# Nanobody substitutions against UPF0102 protein Amet_2739

Target, Amet_2739 from Eubacteriales (possibly one domain of it): MSKSLGELGERIIGQYLEKKGYRLIETNYRTKLGEIDIIAYKGTIIAFVEVKTRRSQSYGMPCEAVNWQKQQRLHRVASHYIARKGLINYDFRFDVAEVIIGKEKKIHYINNAF

Starting nanobody (VHH): EVQLVESGGGLVEAGGSLRLSCVASGLISDLIVMAWFRQVPGQEREFVSHISVLLRITYYADSVKGRFTISRDNAKNAMYLQMNELKPDDTAVYYCAAERLSDDLDPDFPPLEFWGQGTQVTVSS

Computed backbone of the complex, before any changes:
Amino acid sequence: MSKSLGELGERIIGQYLEKKGYRLIETNYRTKLGEIDIIAYKGTIIAFVEVKTRRSQSYGMPCEAVNWQKQQRLHRVASHYIARKGLINYDFRFDVAEVIIGKEKKIHYINNAF
Amino acid sequence: EVQLVESGGGLVEAGGSLRLSCVASGLISDLIVMAWFRQVPGQEREFVSHISVLLRITYYADSVKGRFTISRDNAKNAMYLQMNELKPDDTAVYYCAAERLSDDLDPDFPPLEFWGQGTQVTVSS
């Protein structure tokens, strides 16, 4: 049974967040507009996390930003999730997690990335 | 049903400022986006700015970025557009619009279900 690189990266970041005291609410929350990779909470914070997974010989910048169009889609998806779930007493945050998989795993996690 | 009422339009000289208001009433508890559009007669409506109601995240068209500021007052169910450094090209009817929570998310610009009647902004040279 094999997993895609993206699924592996999401599992790694999920475990990372749990070690940091977050509870995972959703993984791969999909809508027609787009997908949020991880939704997690800790205290009063709900984090919407975009996961970027690369092999150790990555072909892009380590801290590559989410492009403008994707940011808008993810913000709209999150707004609908918040409204549908009635989440009114939380602080919302959009994070980017980069995981580089090679001889060693490297995680670069950016709070409030977008 | 949602009703949107704009105010604050008028005549202003180039370089001046105006503040538009949009007050929402009716069944407004599930509004997720409020926006400003503008229209010059004979042209399609043009996006100006929007604000995500719950996230308070703002977006601007390039033509107004840095000059216009959108904001919202949750207590008054009001949205504002502060327009500074106005140019004759900003002359248009300005419309308030809103999107309600929906099961059918359109990948294009948000499906704005509700529209106000508009307020005229005229910038003289």

The site centres on a helical stretch of the target that presents Gln72, His75, Arg76, Ser79, His80, Ile82, Ala83 and Arg84. The nanobody's CDR2 lies against this stretch and the target's strand residues Phe92 and Phe94, while CDR3 extends to target Thr31, Lys32 and Leu33. Numbering is sequential along each chain, with no antibody scheme.

All structures are predictions, and each effect comes from comparing computed interfaces, not from measurement. Every step modifies the best design so far, called the parent, and is judged against it.

## Step 1: Ser52 to Tyr and Ser102 to Phe

Predicted affinity increases greatly with Ser52 to Tyr in CDR2 and Ser102 to Phe in CDR3. Where Ser52 hydrogen-bonds to target Ser79, the tyrosine reaches the backbone of target Gln72 and rests against His75 and Arg76. Phe102 trades a backbone hydrogen bond to target His80 for packing against it, and keeps the backbone bond to Arg84.

Aromatic rings pair well with the flat groups of histidine and arginine. That may outweigh two lost contacts: binder Asp103's salt bridge to target Arg84, and binder Pro111's packing against Arg76. This step cannot divide the credit, and both substitutions are carried forward.

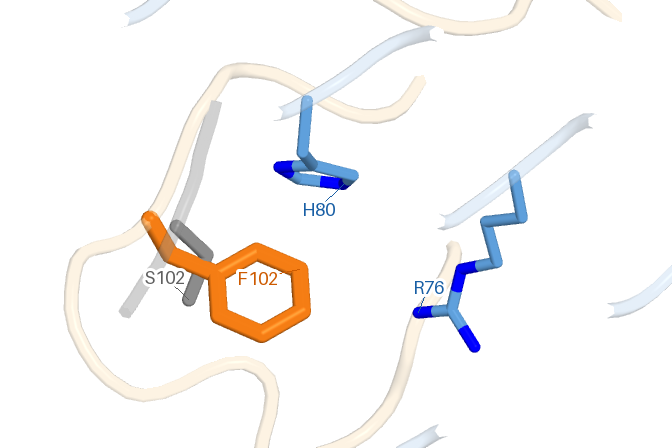
Ser102 to Phe beside target Arg76 and His80, with the old side chain gray, the new one orange and target residues blue. Dashes in these pictures mark polar contacts in a single prediction; only those that persist from model to model count as bonds in the text.

## Step 2: Pro107 to Glu

Pro107 to Glu in CDR3 is expected to enhance affinity. The proline lies against target Lys32, whereas the glutamate only grazes it, with no salt bridge. The gains appear elsewhere: binder His50 hydrogen-bonds to target Gln72, Phe102 meets target Arg76, and Leu105 forms a main-chain hydrogen bond with target Lys32. Removing the rigid proline may let the loop settle differently. Glu107 joins the parent.

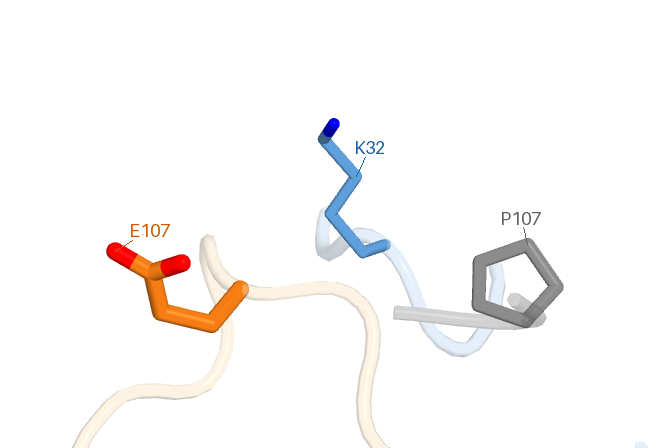
Pro107 to Glu near target Lys32, with the old binder laid onto the new pose.

## Step 3: Tyr52 to Leu and Pro111 to Asp

With Tyr52 to Leu and Pro111 to Asp, the nanobody is predicted to bind worse. Leu52 retains contact with target His75 but loses Arg76 and the bond to Gln72. In CDR3, Pro111 only brushes target Arg76, and the aspartate finds no stable partner. Binder His50 and Phe102 lose contacts too. Neither substitution is kept.

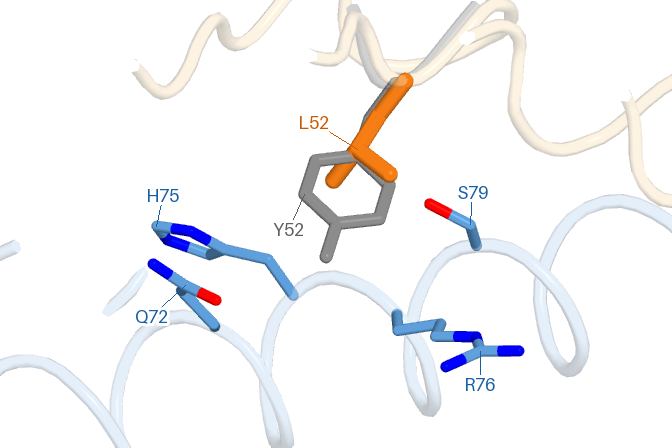
Tyr52 to Leu among target Gln72, His75, Arg76 and Ser79.

## Step 4: Phe102 to Ser and Leu105 to Ile

Combining Phe102 to Ser with Leu105 to Ile in CDR3 is predicted to impair binding. Serine keeps the backbone bond to target Arg84 but gives up the ring's packing against Leu33, Arg76 and His80. Ile105 picks up target Leu33 and Arg76 while losing Arg84 and the main-chain bond to Lys32. Binder Asp103 regains its salt bridge, but His50 and Tyr52 lose their bonds to target Gln72. The parent stays.

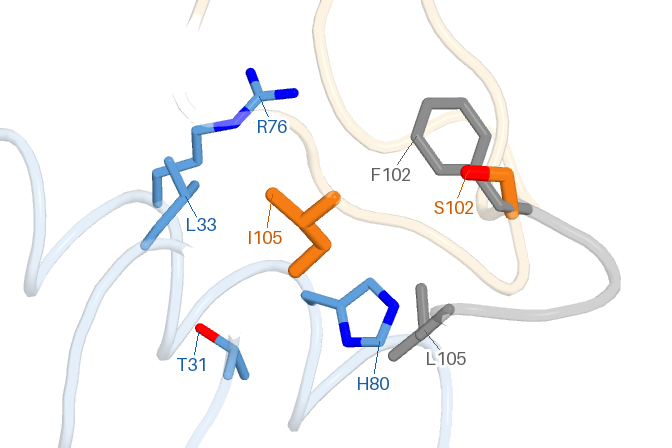
Leu105 to Ile and Phe102 to Ser near target Thr31, Leu33, Arg76 and His80, with the old binder overlaid on the new pose.

## Step 5: Leu105 to Ile

Leu105 to Ile alone is expected to reduce affinity. Leucine contacts target Thr31, His80 and Arg84 and bonds to the Lys32 backbone; isoleucine keeps only Thr31. Branching next to the main chain may fit this part of the loop less well. Leu105 is retained.

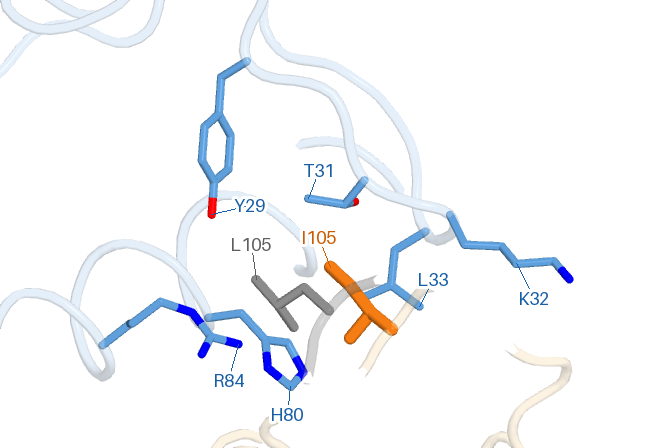
Leu105 to Ile with target Tyr29, Thr31, Lys32, Leu33, His80 and Arg84.

## Step 6: Tyr52 to Leu and Leu105 to Ile

When Tyr52 to Leu accompanies Leu105 to Ile, predicted affinity decreases. Leu52 holds only target His75, and Ile105 is left with a glancing contact to target Lys32. Both CDR2 and CDR3 thus shed packing and hydrogen bonds, and the pair is dropped.

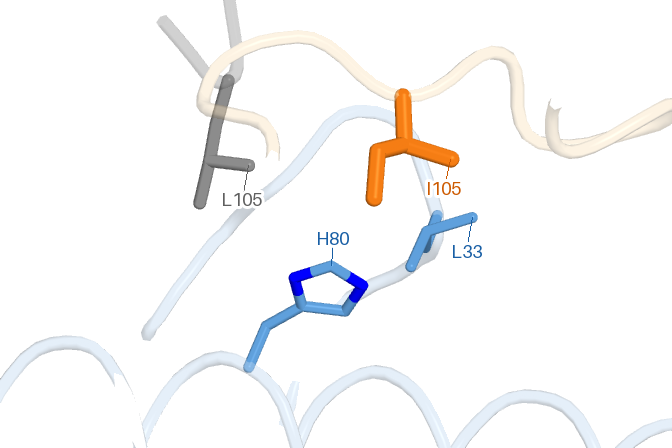
Leu105 to Ile near target Leu33 and His80, with the old binder superposed on the new pose.

## Step 7: Tyr52 to Leu

By itself, Tyr52 to Leu is predicted to impair binding. Leucine still meets target His75, but misses Arg76 and has no hydroxyl for the Gln72 backbone. Binder His50 also loses its bond to that glutamine. Hydrophobic bulk alone seems insufficient here, and Tyr52 stays.

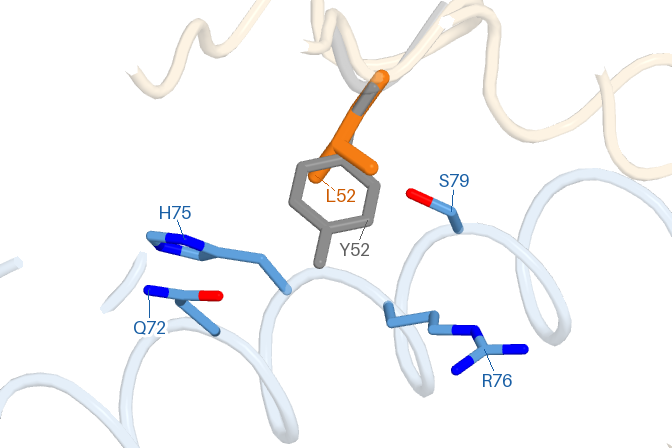
Tyr52 to Leu facing target Gln72, His75, Arg76 and Ser79.

## Step 8: Ile32 to Val and Leu105 to Ile

The variant with Ile32 to Val in CDR1 and Leu105 to Ile is predicted to bind worse. Valine preserves the packing against target Ser79 and His80. Ile105 touches target Thr31, Leu33 and His80, but again lacks Arg84 and the Lys32 backbone bond. Given step 5, position 105 could account for the decline. Both substitutions are discarded.

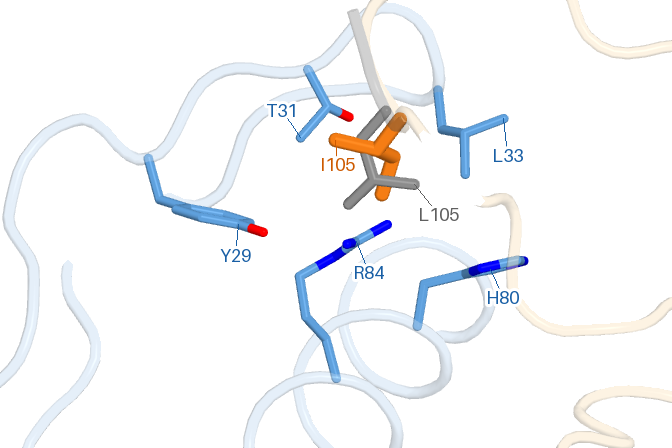
Leu105 to Ile among target Tyr29, Thr31, Leu33, His80 and Arg84.

## Step 9: Asp103 to Glu

Asp103 to Glu in CDR3 leaves predicted affinity about the same. The aspartate scarcely reaches target Arg84, and the glutamate variant makes a backbone hydrogen bond to it. The longer acid keeps the charge and adds no salt bridge, which may explain the neutral result. The parent keeps Asp103.

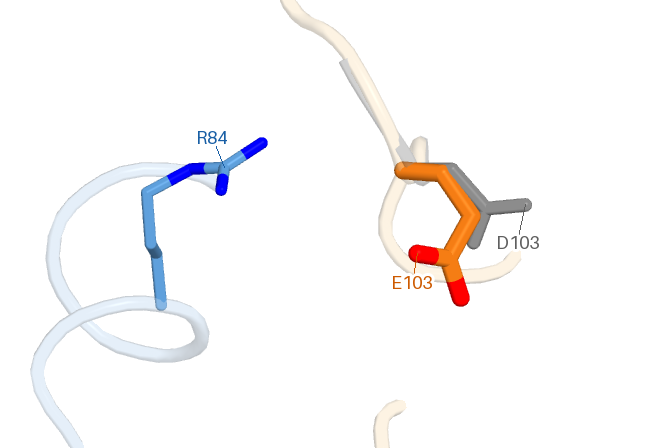
Asp103 to Glu beside target Arg84.

## Step 10: Leu101 to Asn and Phe102 to Leu

Together, Leu101 to Asn and Phe102 to Leu in CDR3 are expected to reduce affinity. Leu101 rests on target His80, Ala83 and Arg84; asparagine keeps Ala83 and hydrogen-bonds to His80, but loses Arg84. Leu102 retains only the backbone bond to target Arg84. The new polar contact apparently cannot replace the lost packing, and neither change is adopted.

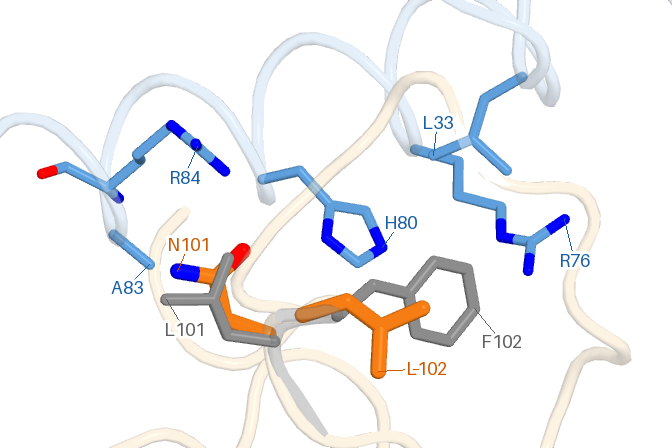
Phe102 to Leu and Leu101 to Asn with target Leu33, Arg76, His80, Ala83 and Arg84.

## Step 11: Phe102 to Leu

With only Phe102 to Leu, predicted affinity decreases. Leucine maintains the contacts with target Leu33, His80 and Arg84, but falls short of Arg76. This suggests that the ring's reach and flat face matter. Phe102 remains.

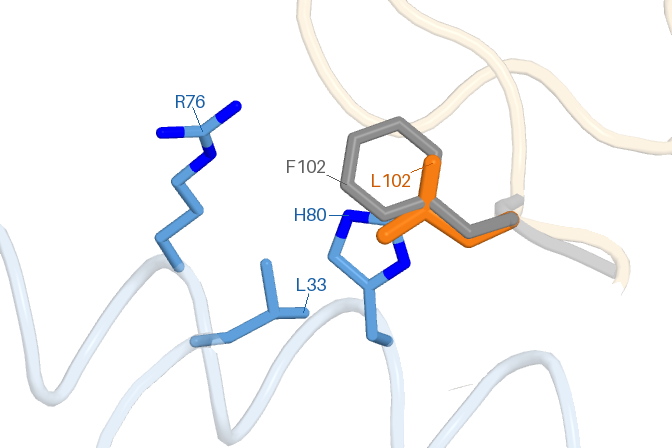
Phe102 to Leu beside target Leu33, Arg76 and His80.

## Step 12: Phe102 to Ser

Reverting Phe102 to Ser is predicted to impair binding. Packing against target Leu33, Arg76 and His80 disappears, leaving the backbone bond to Arg84. Binder His50 and Tyr52 also release target Gln72. This isolated reversal supports a contribution from Phe102 in step 1, and the parent is unchanged.

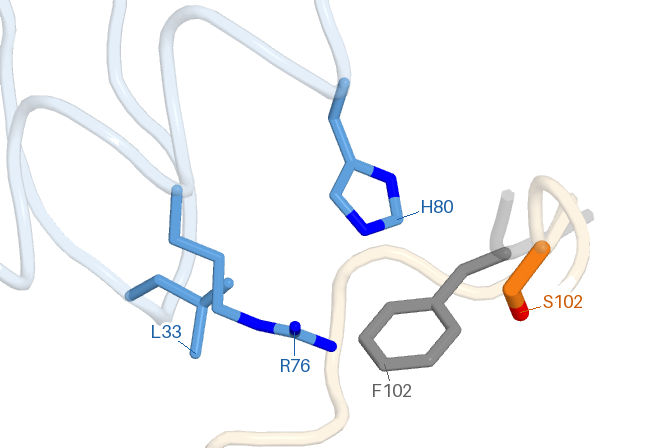
Phe102 to Ser beside target Leu33, Arg76 and His80.

## Step 13: Tyr52 to Arg and Leu55 to Ile

With Tyr52 to Arg and Leu55 to Ile in CDR2, the design is predicted to bind far worse. Arg52 still lies against target His75 and Arg76 and hydrogen-bonds to Gln72, but brings a positive charge close to Arg76. Ile55 keeps target His75, Phe92 and Phe94 while losing Ile82. Binder Ile32, Glu99 and Leu101 also lose contacts. Charge repulsion, poorer hydrophobic fit or both could be responsible, and the pair is set aside.

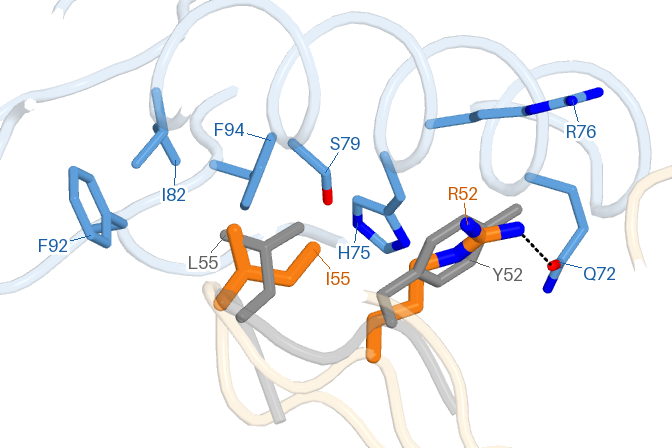
Leu55 to Ile and Tyr52 to Arg with target Gln72, His75, Arg76, Ile82, Phe92 and Phe94.

## Step 14: Tyr59 to Glu and Phe102 to Tyr

Predicted affinity holds roughly steady after Tyr59 to Glu in CDR2 and Phe102 to Tyr. Tyr59 covers target Trp68, Gln72 and His75 and hydrogen-bonds to the histidine, whereas glutamate merely skims them. Tyr102 keeps a ring against target Leu33 and His80 and forms a hydrogen bond to Arg76. A loss and a gain may cancel, or both may be small. Neither is carried forward.

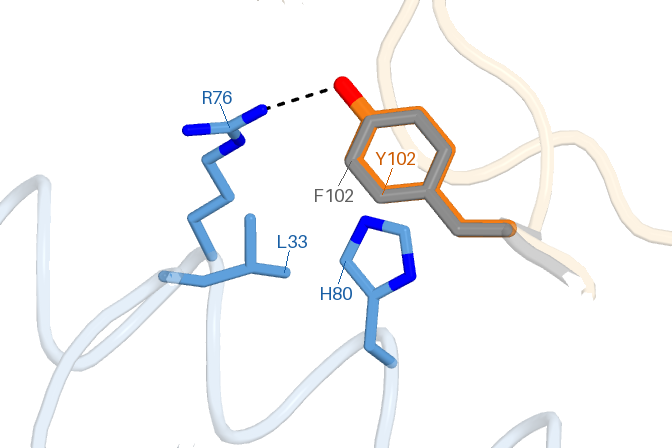
Phe102 to Tyr near target Leu33, Arg76 and His80.

## Step 15: Leu54 to Ile

Leu54 to Ile in CDR2 is expected to have little effect on affinity. Both isomers sit against target Ile82 and Ala83, so this nonpolar patch seems to accept either shape. Binder Phe102 loses target Arg76 here, so that contact alone does not decide the outcome. Leu54 stays.

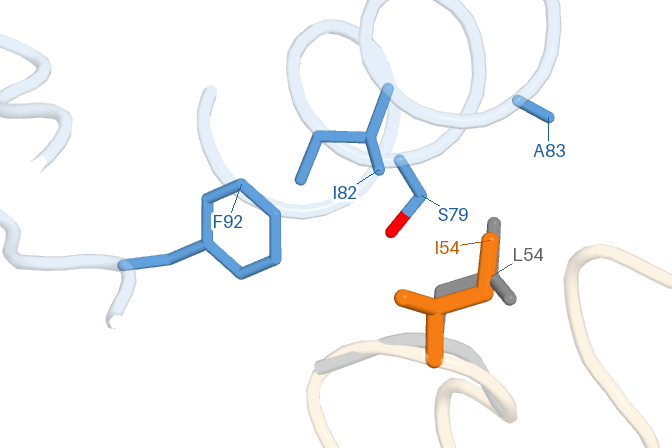
Leu54 to Ile with target Ser79, Ile82, Ala83 and Phe92.

## Step 16: Ile32 to Val and Phe102 to Ser

Pairing Ile32 to Val with Phe102 to Ser is expected to reduce affinity. Valine again preserves contact with target Ser79 and His80. Ser102 makes backbone bonds to target His80 and Arg84, but the ring's packing is gone, as are the binder's bonds to Gln72. The resemblance to step 12 points to the serine. Neither substitution is kept.

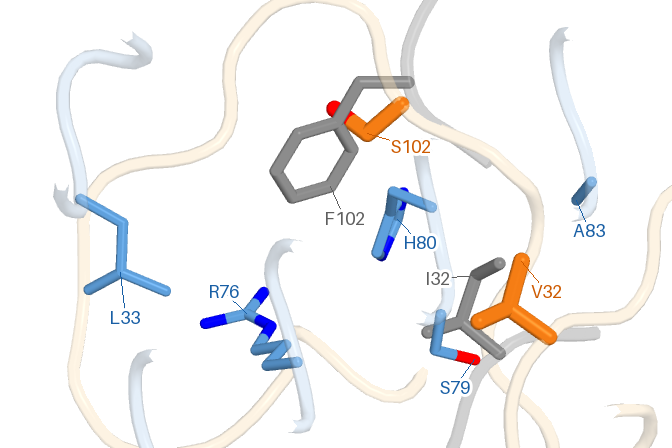
Phe102 to Ser and Ile32 to Val with target Leu33, Arg76, Ser79, His80 and Ala83.

## Step 17: Tyr52 to Pro and Leu101 to Val

After Tyr52 to Pro and Leu101 to Val, predicted affinity decreases sharply. In the parent, these positions engage the target from Gln72 to Arg84. The variant cannot be placed reliably, so its contacts offer no explanation. Proline might distort CDR2 and valine has less reach than leucine, but both ideas are conjecture. The parent stands.

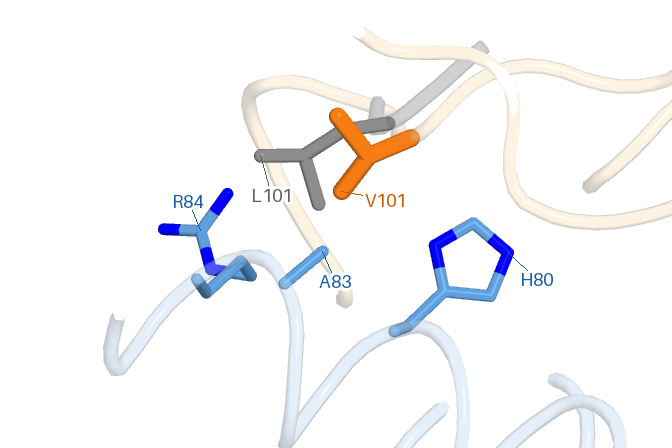
Leu101 to Val near target His80, Ala83 and Arg84.

## The design with Tyr52, Phe102 and Glu107

The best design comes from step 2 and carries Ser52 to Tyr, Ser102 to Phe and Pro107 to Glu. It is predicted to bind far better than the start, with moderate confidence in the modelled interface.

Final sequence: EVQLVESGGGLVEAGGSLRLSCVASGLISDLIVMAWFRQVPGQEREFVSHIYVLLRITYYADSVKGRFTISRDNAKNAMYLQMNELKPDDTAVYYCAAERLFDDLDEDFPPLEFWGQGTQVTVSS

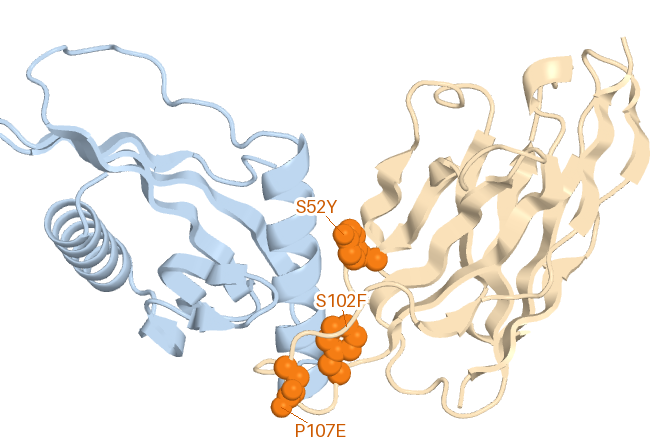
The whole final complex, with the target pale blue, the binder pale orange and side chains that differ from the start as orange spheres.

## What this target wants from a binder

The predictions favor aromatic rings against the target's helical histidines and arginines. At binder position 52, tyrosine combines packing on His75 and Arg76 with a bond to the Gln72 backbone. At 102, phenylalanine spans target Leu33, Arg76 and His80; tyrosine may also serve, though it appears only in a paired change. Leucine is preferred at 105, and glutamate over proline at 107, probably through loop conformation.

Binder Leu54, Leu55 and Ile57 cover the hydrophobic patch around target Ile82, Phe92 and Phe94. Binder Leu101 adds packing around target His80, and Glu99 supplies a salt bridge to target Arg76. Conservative swaps at 54 and 103 are tolerated.

The predictions disfavor leucine at 52, leucine or serine at 102, and isoleucine at 105. The largest predicted losses come from Arg52 with Ile55 and from Pro52 with Val101, although neither pair reveals which member is responsible.